# Mutating a minibinder against a Segatella copri BspA protein

A phenylalanine, set in a loop between a methionine and a tyrosine, marks the site studied here on the BspA family leucine-rich repeat surface protein of Segatella copri. The target sequence may represent just one domain of that protein.

Target sequence: MKNTLKKVSHFNTEKVESMVNMFYGCSALSSLDLSNFNTKKVRYMKSMFRACSALTTIYAGDKFVTIKVKNGSDMFSGCTNLKGFIDYMNNSDKIDHHYANYKTGYFTKLVGKNGEEMIGAA

Starting minibinder, 84 residues: MTNKELLEEFKKIRNSKDLEKIEKSGKELVKLLIKKRKEKNPDLPENPIDSEAYELIAKSGKNSKEIKEAFDFLLMIFESTFIS

Here is the predicted structure of the unmutated complex.
């Protein structure tokens, strides 16, 4: 299985209000870097990572928030290999936006390279 | 055309110096993504929010850098969904 990190580091998300189905069915993704995502205006995250069956790691920073999200249902449905603070294995009932973080959910914190922990191998 | 051939054609456009063609082809890529994702996943709703999200992403660019970044994002989605 090829372990390839996909980086979305330069796309500006500050004005985006919906991420419904954004990565739905991206079954070839193994690792995803969302550290540049600022989700402060996002209201909908329904099925955002649904059916990303090969995805093992989602890196996100502190600007990935869900406080304004009105509908994040099925966000992680079918992410059978996903691991973070919790792993999808034995947690498959926990699939909405409340688990879109690295402190209690499925994300992994990606920190800066200047003396901070480096996460994710290329 | 196969998905691999389509991807390579869009990559050729991305690597051109023709910003107008890149932007125009980005709109075509959004429409193609919506169509192909629905064909692959018939249970996907015909959700205006889904279509608006991709169109907003494709139209977020206001200069050459932003247009290229939006196009690169759409290429990544296409490749990750349809090229295994």
């Amino acid at each position: 299985m090829k372990n390839t990190l996909k980086k979305v580091s330069h796309f500006n998300t500050e004005k985006v209000e919906s991420m419904v189905n954004m990565f739905y069915g991206c079954s070839a993704l193994s690792s995803l870097d969302l550290s540049n995502f600022n989700t402060k205006k996002v209201r909908y995250m329904k099925s955002m990572f649904r059916a990303c069956s090969a995805l093992t790691t989602i890196y996100a920073g502190d600007k990935f928030v869900t406080i304004k999200v009105k509908n994040g249902s099925d966000m992680f449905s079918g992410c059978t290999n996903l691991k973070g603070f919790i792993d999808y294995m034995n947690n498959s009932d926990k699939i909405d936006h409340h688990y879109a973080n690295y402190k209690t959910g499925y994300f992994t914190k990606l920190v800066g390279k200047n003396g901070e922990e480096m996460i994710g191998a290329a | 055309m196969t998905n691999k051939e389509l991807l390579e054609e869009f990559k050729k456009i991305r690597n051109s110096k023709d910003l107008e063609k890149i932007e125009k082809s980005g709109k075509e890529l959004v429409k193609l993504l919506i169509k192909k994702r629905k064909e692959k996943n018939p249970d996907l709703p015909e959700n205006p929010i889904d279509s608006e999200a991709y169109e907003l992403i494709a139209k977020s660019g206001k200069n050459s850098k932003e247009i290229k970044e939006a196009f690169d994002f759409l290429l990544m989605i296409f490749e990750s969904t349809f090229i295994s």

All structures and binding outcomes below were predicted by computation, and none came from an assay. Each variant was made by mutating the best design so far and was compared with it.

## 1. R37L

Arg37, in the binder's second helix, hydrogen-bonded to the backbone of target Asn21 and Tyr24 and lay against Asn21. Replacing it with leucine was expected to reduce affinity, and the starting design stayed.

Leu37 only grazed target Tyr24, although binder Pro48 gained a backbone hydrogen bond to Asn21. Leucine has no side-chain donors for the target's loop backbone, which probably explained the loss.

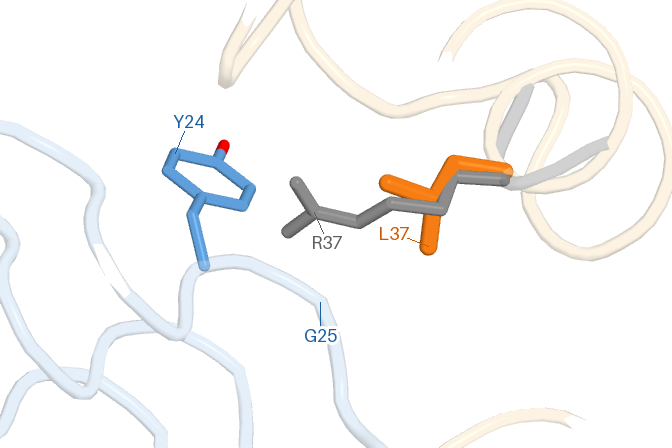
R37L near target Tyr24 and Gly25, with the old binder overlaid on the new pose, the old side chain gray, the new one orange and target residues blue. Here and below, any dashes link polar atoms that lie close in one sampled model; the text goes by what most predictions agree on, which may be fewer bonds.

## 2. S60A

Ser60, in the third helix, made marginal contact with target Phe11. The alanine variant scored about level with the starting design and was set aside.

Ala60 had no steady contact, and binder Arg37 stopped packing against target Asn21. The serine hydroxyl apparently contributed little.

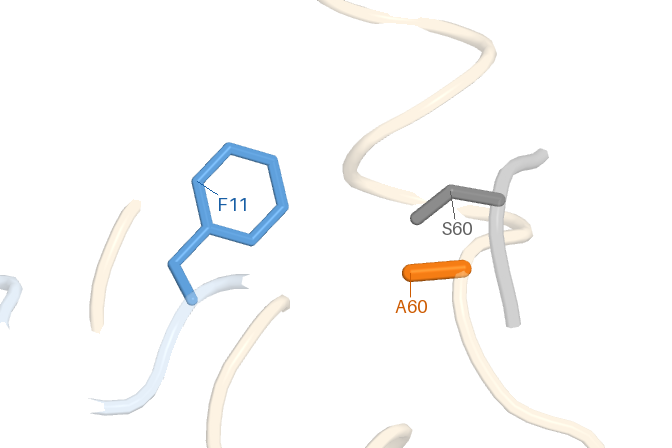
S60A beside target Phe11.

## 3. N47D and E69G

Binder loop residue Asn47 brushed target Val20, while Glu69, in the fourth helix, rested against target His10. With both mutations the design scored above the start and became the best so far.

Asp47 packed against Val20, and Gly69 only skimmed target Ser9 and His10. Binder Arg37 lost its packing on target Asn21 but gained a hydrogen bond to the Met22 backbone, while binder Asp50 gained one to Asn21. These added bonds may have helped, but neither mutation could be credited alone.

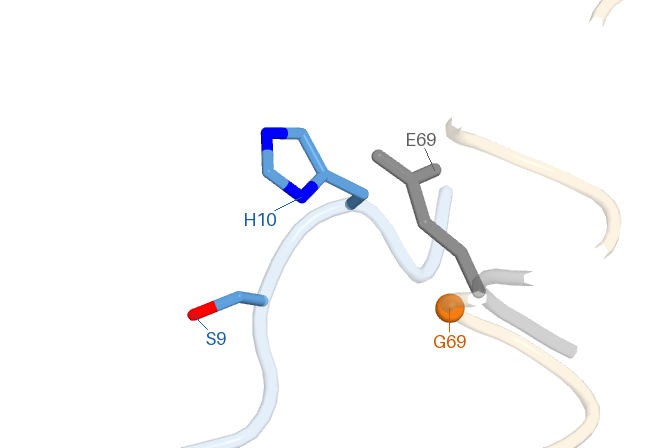
E69G beside target Ser9 and His10.

## 4. M76V and S80W

In the fourth helix, Met76 lay against target Lys6, Phe23 and Leu32. Ser80 touched target Cys26 and Leu29 and formed backbone-to-backbone hydrogen bonds with Ser27 and Ala28. The two mutations together were expected to reduce affinity and were dropped.

Trp80 kept those contacts and added Phe23 and Leu32, whereas Val76 reached only target Val8. Binder Asp47 also left target Val20. Valine may have been too short, or tryptophan too bulky; the pair could not distinguish these explanations.

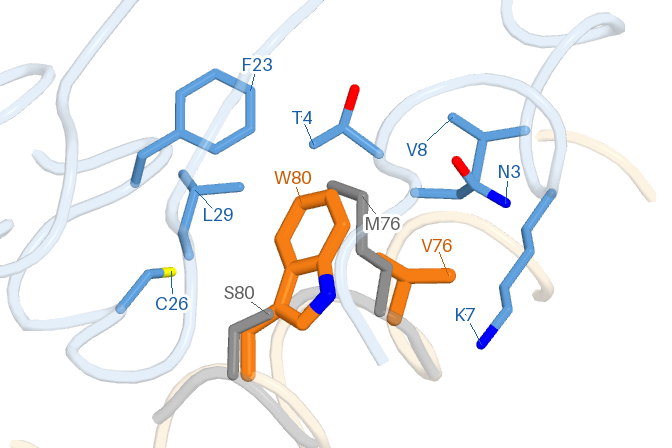
M76V and S80W among target residues including Val8, Phe23, Cys26 and Leu29.

## 5. M76Q

Met76, with its contacts to target Lys6, Phe23 and Leu32, was next changed alone to glutamine. This variant scored below the best design so far and was not kept.

Gln76 packed only against target Leu5. Binder Arg37 lost its bond to target Met22, and binder Asp47 its contact with Val20. Glutamine is similar in length but polar. Taken with valine, this suggested that the patch suited a side chain both long and hydrophobic.

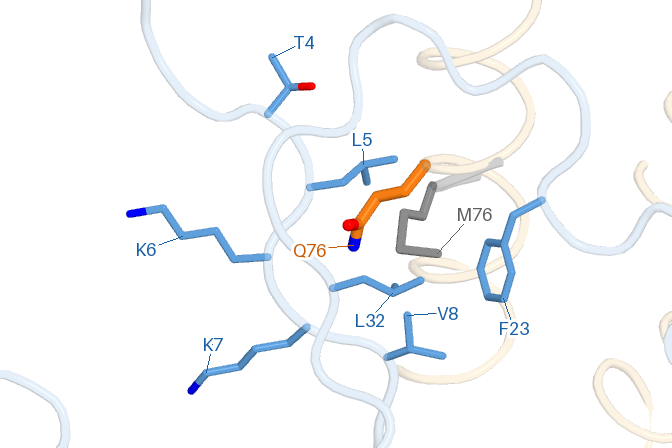
M76Q with nearby target residues including Leu5, Lys6, Phe23 and Leu32.

## 6. L44E and I77L

Leu44, in the binder's loop, leaned on target Tyr24, and Ile77, in the fourth helix, sat against target Phe23 and Cys26. An expected reduction in affinity ruled out this pair of mutations.

Glu44 still touched Tyr24, while Leu77 kept Phe23 but lost Cys26. Binder Ile49 left target Ser18, and binder Asp50 lost its bond to Asn21. Either the charge beside an aromatic ring or the altered branching at position 77 could have been responsible.

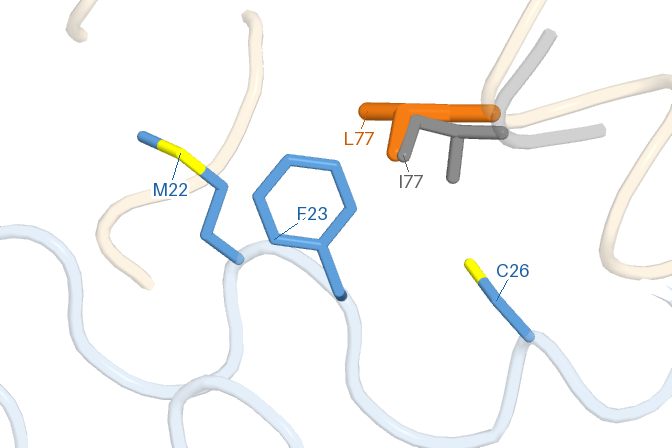
I77L near target Met22, Phe23 and Cys26.

## 7. P45E

Loop residue Pro45 had only a glancing contact with target Asn21. Glutamate here was expected to leave affinity essentially unchanged, so proline stayed.

Glu45 formed a salt bridge with target Lys46, but binder Lys62 came close to the like-charged target Lys15. Binder Arg37 traded its bond to target Met22 for packing on Asn21, and binder Asp47 left Val20. Gains and losses may have cancelled, and salt bridges often add little where water competes for the charges.

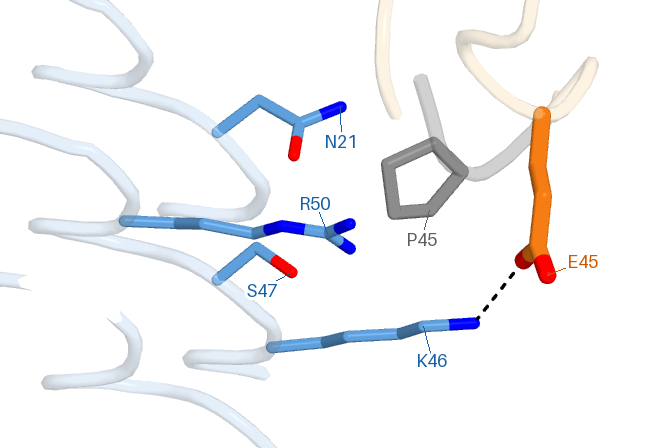
P45E near target Asn21, Lys46, Ser47 and Arg50.

## 8. R37V and L56M

Arg37 now hydrogen-bonded to the backbone of target Asn21 and Met22, while Leu56, in the third helix, touched target Phe11 and Val16. The double mutant scored far below the best design so far and was discarded.

The pose shifted. Val37 had no steady contact, Met56 kept only Val16, and binder Asp47, Ile49 and Asp50 lost contacts with target Val20, Ser18 and Asn21, respectively. As with R37L, removing arginine's donors probably hurt, though L56M may have added to the damage.

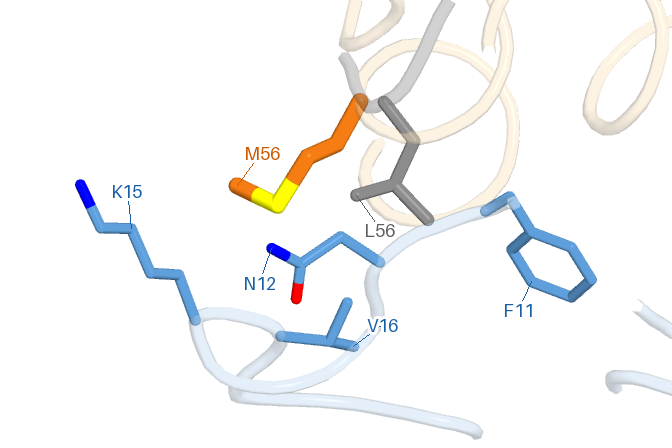
L56M near target Phe11, Asn12, Lys15 and Val16.

## 9. F73H

Phe73, in the fourth helix, nestled among target Val8, Phe11, Met22 and Phe23. Histidine in its place was expected to reduce affinity sharply and was not carried forward.

The binder adopted a different pose, with His73 against target Ser18 and Val20 and hydrogen-bonded to the Val20 backbone. The smaller, polar ring seemed unable to hold the hydrophobic cluster that had positioned the binder.

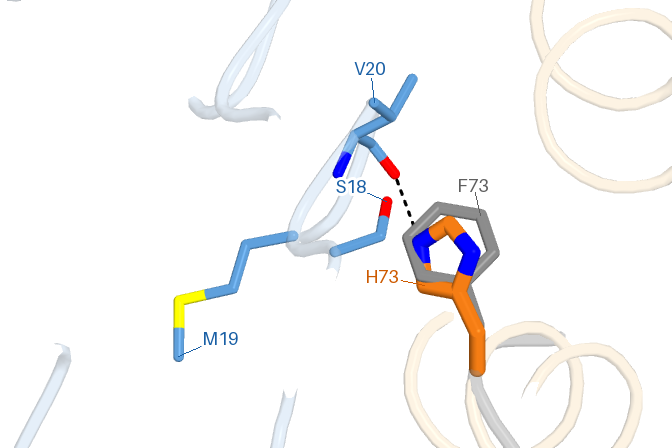
F73H near target Ser18, Met19 and Val20, with the old binder overlaid on the new pose.

## 10. I49P

Ile49, in the binder's loop, packed against target Ser18 and Val20. Proline was expected to enhance affinity, and this variant became the best design so far.

Pro49 had no steady contact of its own, and binder Asp47 left Val20, but neighboring Pro48 now rested on target Tyr44. The contacts alone did not explain the gain. Proline restricts backbone motion and may have held the loop in a favorable shape.

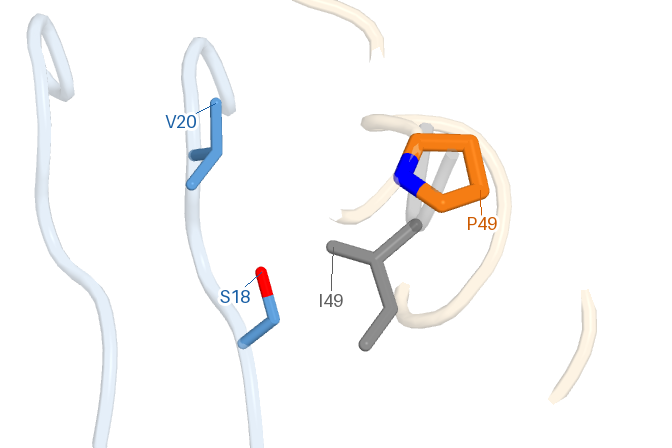
I49P beside target Ser18 and Val20.

## 11. I77M and I83D

Ile77 lay against target Phe23 and Cys26, and Ile83, in the binder's tail, just reached target Ala28. Mutating both gave a design that scored below the best so far, so both isoleucines stayed.

Met77 kept only Phe23, and Asp83 had no steady contact. Binder Arg37 and Leu44 gained contacts with the target's Tyr24 backbone and Asn21, but binder Pro45, Pro48 and Met76 lost target Lys46, Tyr44 and Phe23, respectively. Like leucine, methionine missed Cys26, hinting that isoleucine's shape mattered, although neither was tested alone.

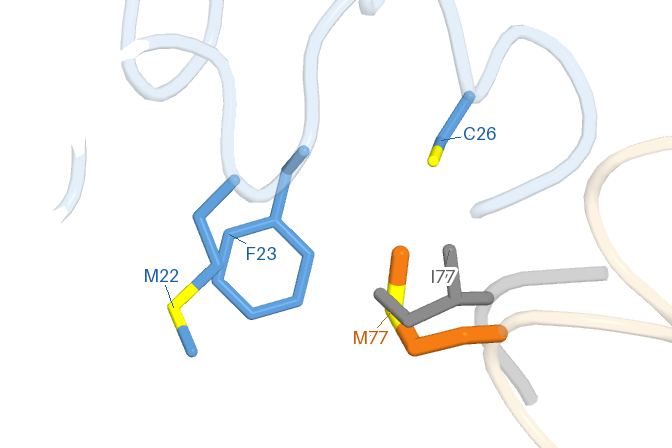
I77M near target Met22, Phe23 and Cys26.

## 12. D50Y and Y54M

Loop residue Asp50 sat against target Asn21. Tyr54, in the third helix, packed on target Met22 and hydrogen-bonded to its backbone. Together the mutations were expected to reduce affinity, and they were left behind.

Tyr50 took over the bond to Met22, while Met54 had no steady contact. Binder Arg37, Leu44 and Pro49 gained contacts, but binder Pro45, Pro48 and Ile57 lost target Lys46, Tyr44 and Phe11, respectively. Supplying the bond from another position apparently did not make up for the lost packing.

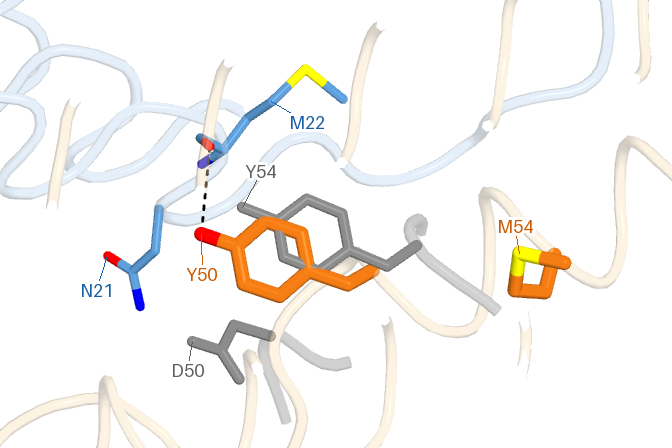
D50Y and Y54M near target Asn21 and Met22, with the old binder overlaid on the new pose.

## 13. T81I

Thr81, at the end of the fourth helix, touched target Gly25. The isoleucine variant scored much the same as the best design so far, and threonine was retained.

Ile81 packed against target Cys26 instead, and binder Pro45 gained a backbone hydrogen bond to target Asn21. Polar and hydrophobic branched side chains seemed equally acceptable here.

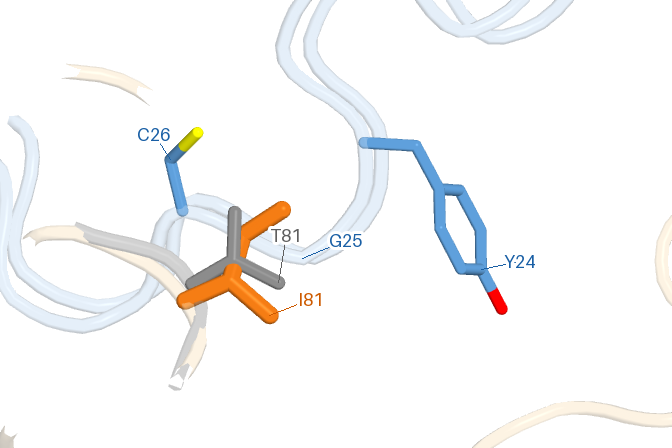
T81I near target Tyr24, Gly25 and Cys26.

## 14. I77R

Ile77, still against target Phe23 and Cys26, was changed alone to arginine. A large reduction in affinity was expected, and the mutation was rejected.

Arg77 packed on target Met22 and hydrogen-bonded to the backbone of Asn21 and Met22 as the pose shifted. Binder Pro49 and Ser80 gained packing, but binder Arg37 lost its bond to target Asn21, Asn41 left Tyr24, and Pro45 left Lys46. The long, charged side chain probably suited the hydrophobic patch poorly and may have competed with Arg37.

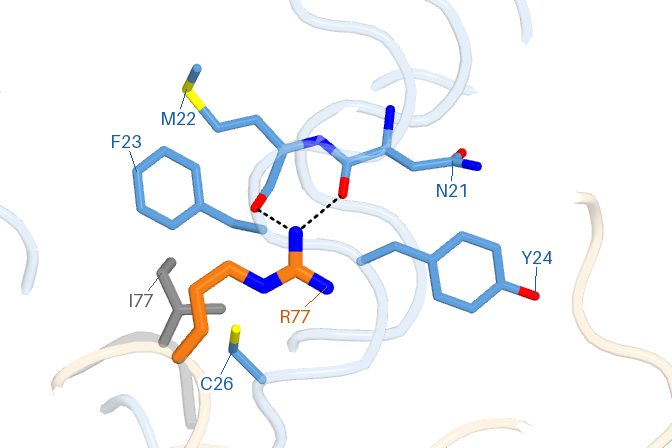
I77R near target Asn21, Met22, Phe23, Tyr24 and Cys26.

## 15. P45A

Pro45 by now packed against target Lys46. With alanine, no appreciable change in affinity was expected, and the best design so far stood.

Ala45 had no steady contact, while binder Leu44 gained packing on target Asn21. As with glutamate, the result suggested that this side chain mattered little.

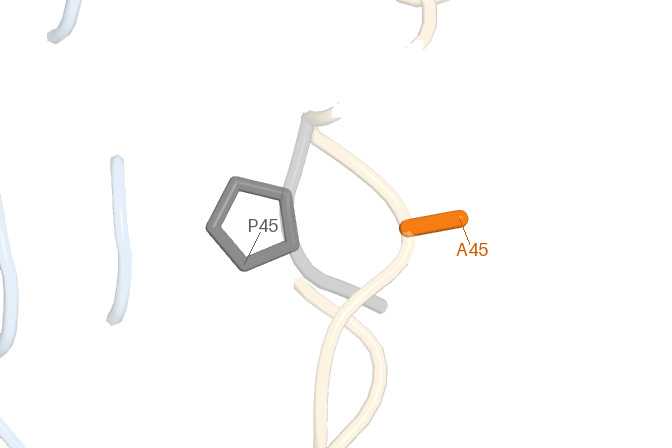
P45A, with the old binder overlaid on the new pose and no target residue close enough to draw.

## 16. E52H

Glu52, in the third helix, lightly touched target Ser18. The histidine variant scored above the best design so far and replaced it.

His52 packed against Ser18 and hydrogen-bonded to the backbone of target Glu17, while binder Leu44 gained contact with target Asn21. Histidine can donate a hydrogen bond where glutamate normally cannot, and removing a negative charge near Glu17 may also have helped.

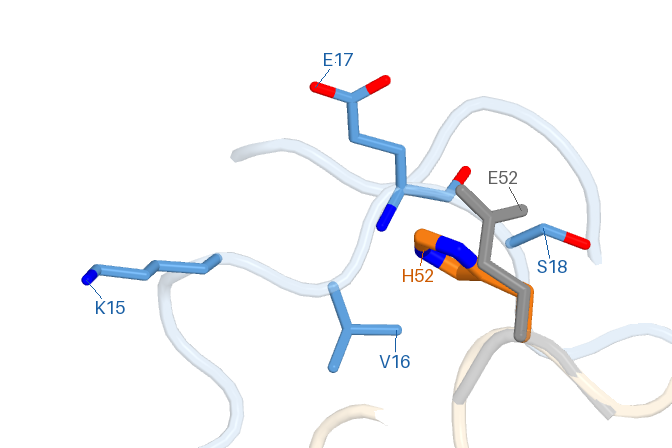
E52H near target Lys15, Val16, Glu17 and Ser18.

## The resulting design

The best design overall carried N47D, I49P, E52H and E69G. It scored far above the start, and its interface was predicted with confidence.

Final sequence: MTNKELLEEFKKIRNSKDLEKIEKSGKELVKLLIKKRKEKNPDLPEDPPDSHAYELIAKSGKNSKEIKGAFDFLLMIFESTFIS

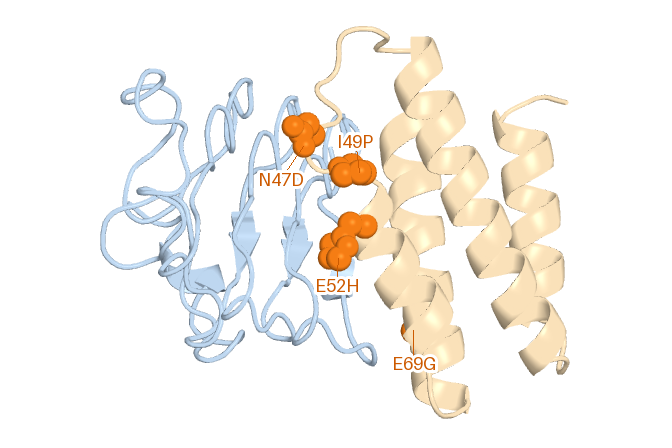
The final complex, with the target pale blue, the binder pale orange and side chains that differ from the start as orange spheres.

## What the predictions favored for this target

The predictions favored a hydrophobic face on the binder's fourth helix, centered on target Phe23. Position 73 suited a nonpolar aromatic ring that also reached target Val8, Phe11 and Met22. Position 76 suited a long hydrophobic chain extending to target Lys6 and Leu32, and position 77 an isoleucine reaching target Cys26.

Hydrogen bonds to the target's loop backbone accompanied this packing: binder Arg37 to Asn21, Tyr54 to Met22, His52 to Glu17, and the Ser80 backbone to Ser27 and Ala28. The evidence was most direct for side-chain donors at 37 and 52. Proline was favored at binder position 49, and Asp47 and Gly69 as a pair, while positions 45, 60 and 81 tolerated the substitutions tried.

The changes to avoid were polar or charged side chains at binder positions 73, 76 and 77, and aliphatic replacements for Arg37. New hydrogen bonds did not rescue predicted affinity when they came at the expense of the hydrophobic contacts around target Phe23.